# A nanobody against a Ppx/GppA phosphatase from Aliarcobacter

The surface this nanobody covers is made of two helices and the loops beside them. It offers phenylalanine and leucine side chains, bordered by polar and charged groups, and belongs to a Ppx/GppA phosphatase family protein from Aliarcobacter, possibly a single domain of it. All structures and binding outcomes here come from computation, not from measurement.

The target sequence: MKNEVITIDLGSNSFRVLKYDCLNFKIIDEYHQVVGLADGLINSGLISFEALNRVIDAINIAKDKLSFKPENAVCVTTAAMRKAKNSQEALDFIEKNSGAKFKIIDSNEEARLTLLAIKYALKREKIDTQTLYYLILVVVQQSL

The starting nanobody: EVQLVESGGGLVQAGGSLRLSCVASGITLSTAWTAWYRQPPGNERDWVATIFKDHPEYADSVKGRFTVSRDNAKNTLYLQMNSLEPEDTATYYCWDYKANIWGQGTLVTVSS

Residues are numbered sequentially along each chain, without an antibody numbering scheme. Substitutions are always in the binder, and each variant is made from the running best and compared with it.

## Around target F49

What happens when W33L and E57F are made together? Binder W33, in CDR1, lies against target F49, L52, E89 and F93. Binder E57, in CDR2, rests on target S48 and F49 and hydrogen-bonds to the F49 backbone.

The variant is predicted to bind far more weakly, and no reliable pose emerges. Leucine probably cannot span both helices as tryptophan does, and a phenylalanine side chain cannot make the hydrogen bond. Either loss could be responsible.

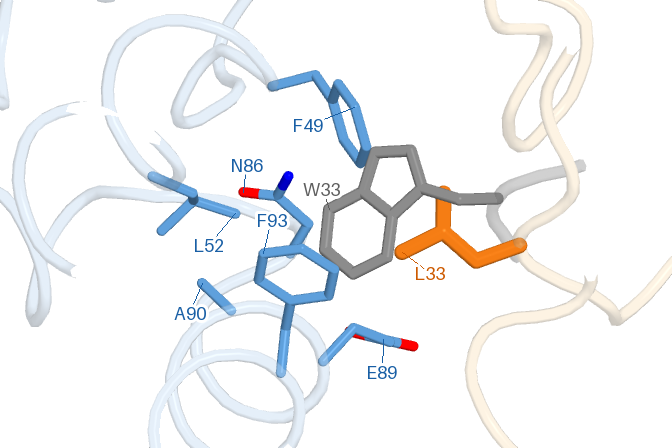
W33L is laid onto the earlier design's pose near target F49, L52, E89 and F93, with the old side chain gray, the new one orange and the target's residues blue. The close-ups each come from a single predicted structure, whose polar contacts are dashed; the description keeps to bonds found in a majority of the models.

## CDR3 and the helix carrying target F93

How does the starting design respond to T34S with Y97W? Binder T34, in CDR1, has no lasting contact with the target, while Y97, in CDR3, leans on target F93.

Predicted affinity is higher, and this variant becomes the running best. W97 touches target D92 as well as F93, its backbone hydrogen-bonds to target K96, and binder N100 now meets K96 too. The larger ring plausibly covers more of the helix. S34 makes no steady contact, though an indirect contribution is possible.

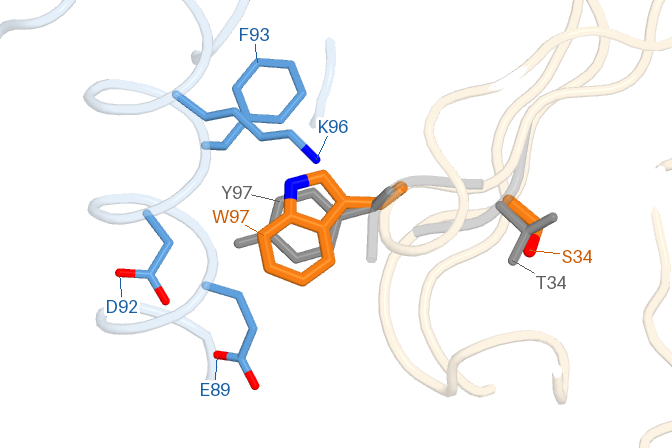
Y97W and T34S are shown with target E89, D92, F93 and K96.

Where do H55R and W97P lead? Binder H55, in CDR2, sits against target L46, and W97 has the contacts just described.

This pair ranks far worse, with no trustworthy placement on the target. Proline restricts the backbone and lacks an amide hydrogen, which may disturb how CDR3 meets target K96. Arginine also brings a charge next to the nonpolar L46.

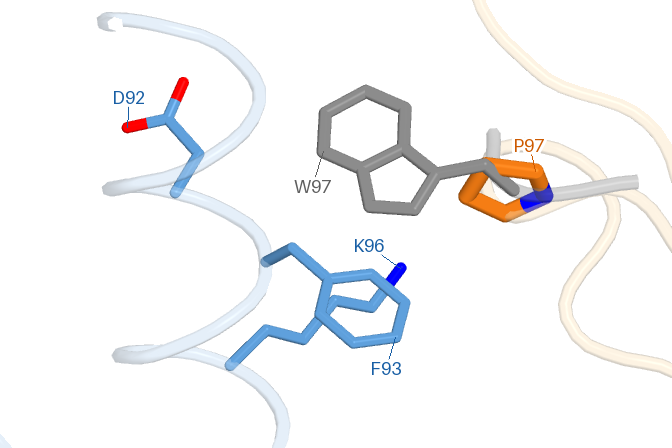
W97P is overlaid on the earlier design's pose beside target D92, F93 and K96.

And if the same positions take H55N and W97G? Again H55 starts on target L46, and W97 on target D92, F93 and K96.

Predicted binding is much weaker, although this variant does have a pose to inspect. N55 still reaches L46, but G97 only grazes K96. Binder W95 picks up target F93 as binder W33 lets go of it. The missing side chain at 97 is the likelier cause, since it leaves part of the helix uncovered.

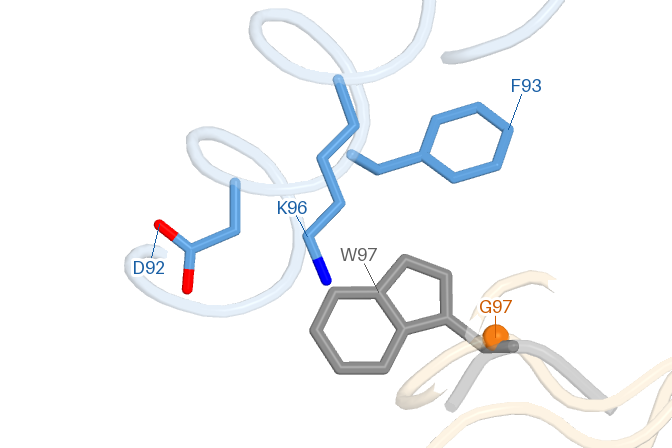
W97G appears with target D92, F93 and K96.

## CDR2 and the target's loops

What comes of F52I with E57D? Binder F52, in CDR2, contacts target L46, N86 and E89. E57 hydrogen-bonds to the target F49 backbone but also lies near the like charge of target E50.

The variant ranks far worse, and the model cannot place it with confidence. Aspartate keeps the negative charge with less reach, so it may miss the backbone. Isoleucine may fit poorly where a flat ring bridges two target loops.

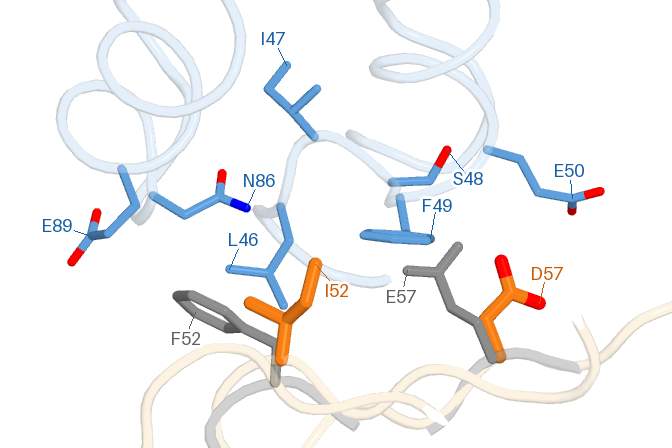
E57D and F52I are laid onto the earlier design's pose, with target L46, S48, F49, E50, N86 and E89.

Suppose F52I is paired with Y58F instead? Binder F52 lies on target L46, N86 and E89, whereas Y58, also in CDR2, just brushes target E50.

Predicted affinity is again far lower, with no dependable pose. Y58F removes only a hydroxyl from a peripheral residue, so suspicion falls on F52I, though it is never tested alone.

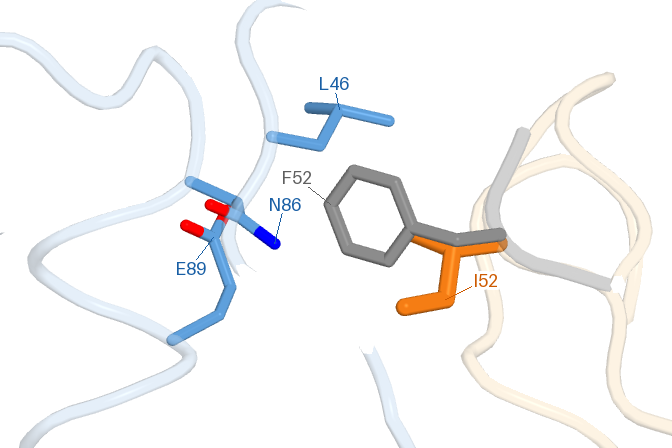
F52I is overlaid on the earlier design's pose near target L46, N86 and E89.

## Facing target F49 and F93

What is the effect of E57G with W97R? Binder E57 meets target S48 and F49, close to E50, and W97 covers target D92 and F93 while hydrogen-bonding to K96.

The design is predicted to bind much worse, and its position is unresolved. Glycine removes the charge near E50, but also the side chain that accepts the hydrogen bond. Arginine might pair with D92, yet it would put a positive charge near K96 and offer F93 less nonpolar surface.

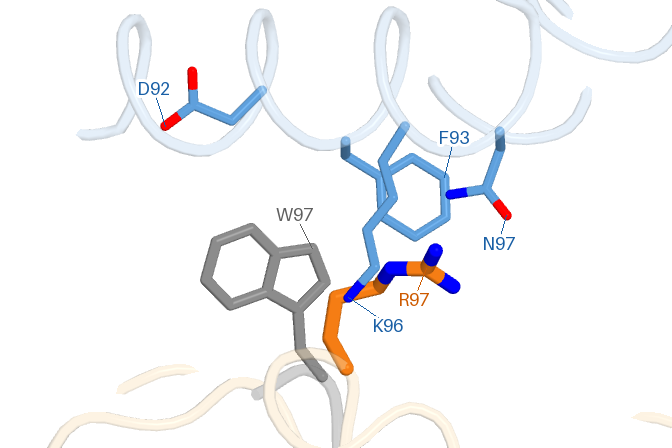
W97R is placed on the earlier design's pose beside target D92, F93, K96 and N97.

How about T50V with W97L? Binder T50, in CDR2, touches target F49, and W97 still engages target D92, F93 and K96.

This variant is predicted to bind more tightly and takes over as the running best, keeping S34. V50 stays on F49, with a methyl in place of threonine's hydroxyl, which should suit an aromatic neighbour. L97 retains F93 and the backbone hydrogen bond to K96, and trades D92 for target E89.

Nearby, binder Y37 gains target F49, and binder W33 leaves F93 while adding target N86 and A90. The interface seems to settle differently around the smaller hydrophobic residue, but the gain cannot be assigned to either substitution alone.

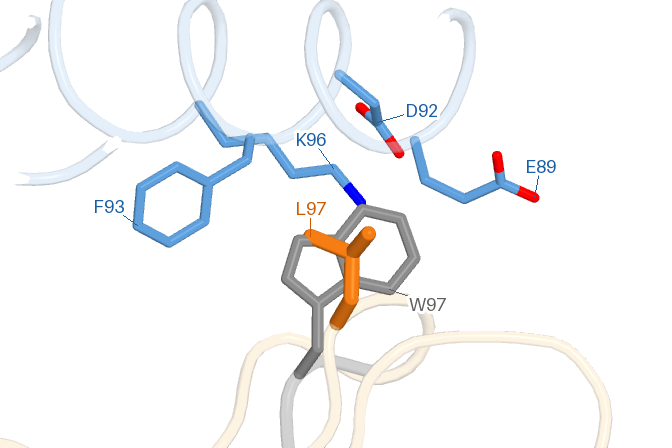
W97L is shown with target E89, D92, F93 and K96.

## Between target L46 and the E89 helix

What follows from F52M and K98R? Binder F52 bridges target L46, N86 and E89, while K98, in CDR3, has only a glancing contact with target K96.

The variant ranks far worse and yields no convincing pose. K98R conserves charge at the edge of the site, making F52M the likelier cause. Methionine is hydrophobic, but lacks the ring's rigid, flat face.

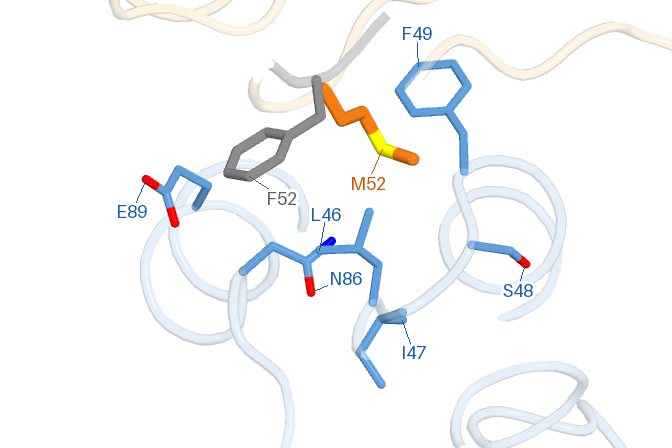
F52M appears among target L46, I47, S48, F49, N86 and E89.

What if F52K comes with L97F? Binder F52 has those same partners, and L97 lies on target E89 and F93 and hydrogen-bonds to K96.

Predicted affinity falls sharply, and the complex is too uncertain to read. Lysine could in principle pair with E89, but its charge would be a poor neighbour for L46. Since earlier designs accommodate aromatic residues at 97, F52K is the stronger suspect.

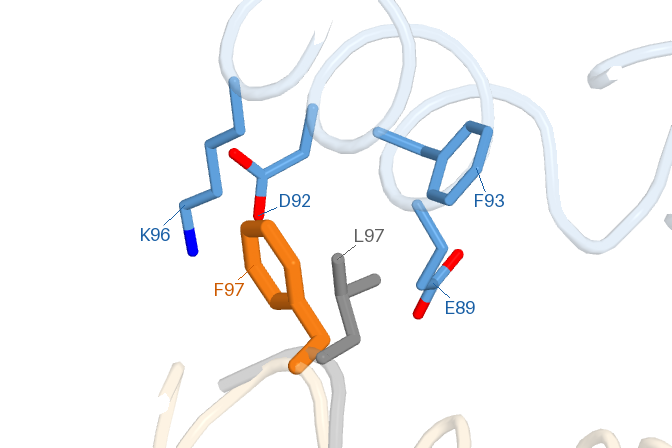
L97F is laid onto the earlier design's pose near target E89, D92, F93 and K96.

How do W33R and H55N fare? Binder W33 now spans target F49, L52, N86, E89 and A90, and H55 rests on target L46.

They are predicted to bind far worse, with no settled pose. Arginine would probably bury a charge against F49 and L52. H55N appears in an earlier low-ranking variant too, so it may contribute.

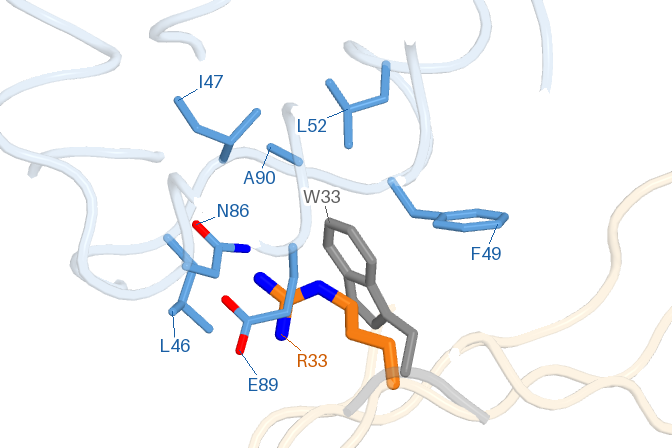
W33R is overlaid on the earlier design's pose, with target F49, L52, N86, E89 and A90.

What about exchanging rings, with W33F and F52H? Binder W33 reaches across both helices, and F52 shares target N86 and E89 with it while also touching L46.

The pair ranks far worse and cannot be placed reliably. Both replacements are smaller and histidine is more polar, so aromatic character alone may not fill this region.

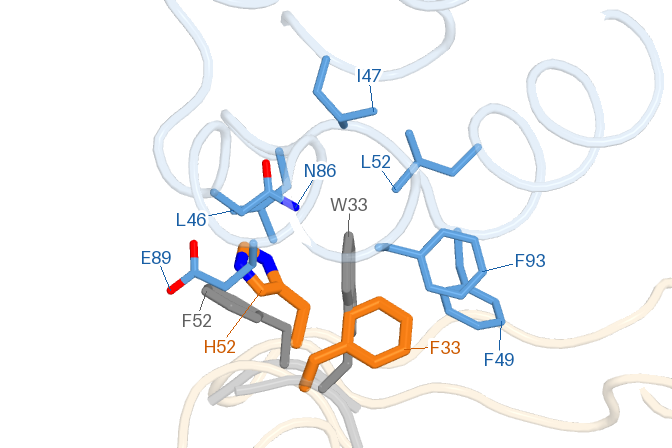
W33F and F52H are laid onto the earlier design's pose, with target L46, F49, L52, N86 and E89.

And W33F alongside A32S? Binder A32, in CDR1, scarcely reaches target E89, while W33 extends from target F49 and L52 to N86, E89 and A90.

Much weaker binding is predicted, again without a credible pose. Serine adds only a hydroxyl at the margin, which points toward the smaller ring at 33.

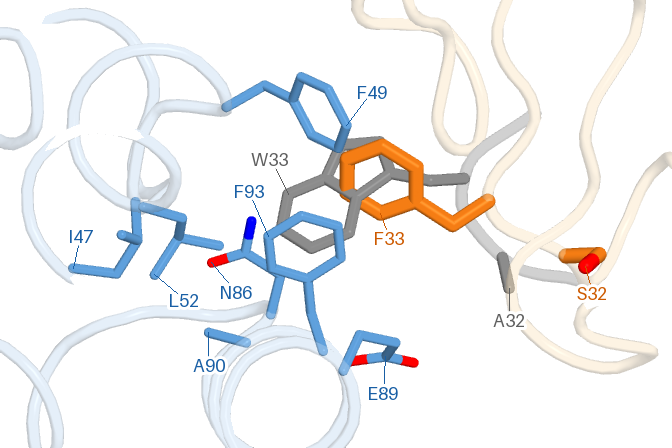
W33F and A32S are placed on the earlier design's pose near target F49, L52, N86, E89 and A90.

## The flanks of target F49

What do E57S and W95M do? Binder E57 lies on target S48 and F49 and now hydrogen-bonds to the backbones of both F49 and E50. Binder W95, in CDR3, touches target F49 and F93.

The variant ranks far worse, and its pose is uncertain. Serine is probably too short for those hydrogen bonds, and methionine offers the two phenylalanines less surface. Any relief of repulsion with E50 apparently does not compensate.

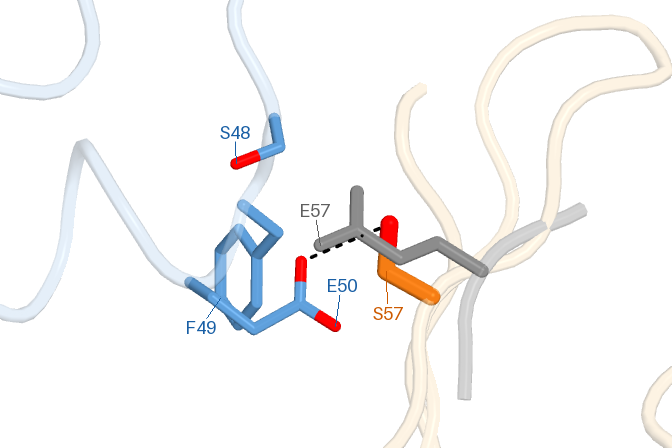
E57S is shown with target S48, F49 and E50.

What results from W33F with K98Y? Binder W33 covers target F49, L52, N86, E89 and A90, whereas K98 only skims target K96.

Predicted affinity is far lower, with no well-defined pose. Tyrosine removes a positive charge near K96, to no visible benefit. W33F fares poorly with each partner tried, suggesting that tryptophan's full size matters.

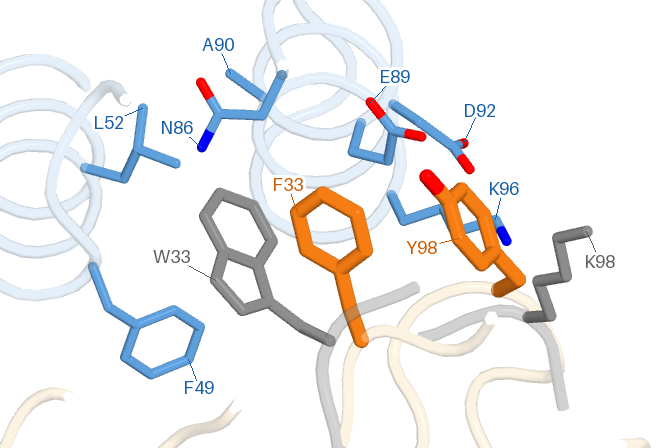
W33F and K98Y are overlaid on the earlier design's pose, with target F49, L52, E89, D92 and K96.

## What this surface asks of a binder

The best design overall carries T34S, T50V and Y97L, the last reached by way of tryptophan. It ranks better than the start, and its predicted interface is moderately confident.

Its sequence: EVQLVESGGGLVQAGGSLRLSCVASGITLSTAWSAWYRQPPGNERDWVAVIFKDHPEYADSVKGRFTVSRDNAKNTLYLQMNSLEPEDTATYYCWDLKANIWGQGTLVTVSS

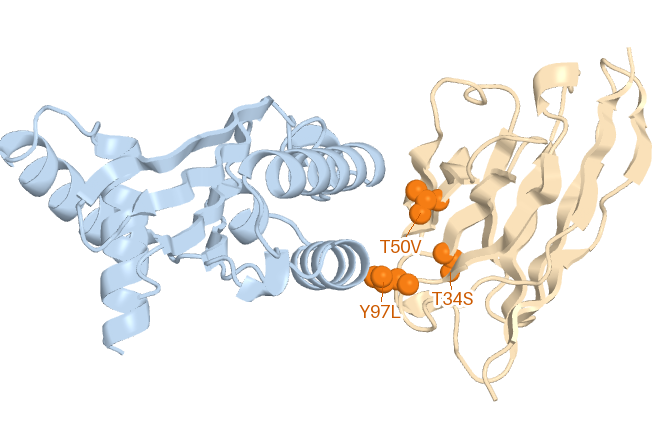
The final complex is shown with the target pale blue, the binder pale orange and the side chains that differ from the start as orange spheres.

The predictions favor enclosing target F49 with aromatic and nonpolar side chains: binder W33, Y37, W47, V50 and W95. They favor tryptophan at 33 to span both helices, and phenylalanine at 52 to bridge target L46, N86 and E89, with H55 also on L46. At 57 they favor glutamate, which reaches the backbone of target F49 and E50 despite the nearby like charge. At 97 they favor a hydrophobic side chain on target F93, with the backbone free to hydrogen-bond to K96.

They disfavor smaller or charged replacements at 33 and 52, replacing the glutamate at 57, and glycine, proline or arginine at 97. Because every substitution comes paired with another, these preferences remain inferences, best supported where the same position gives the same result with different partners.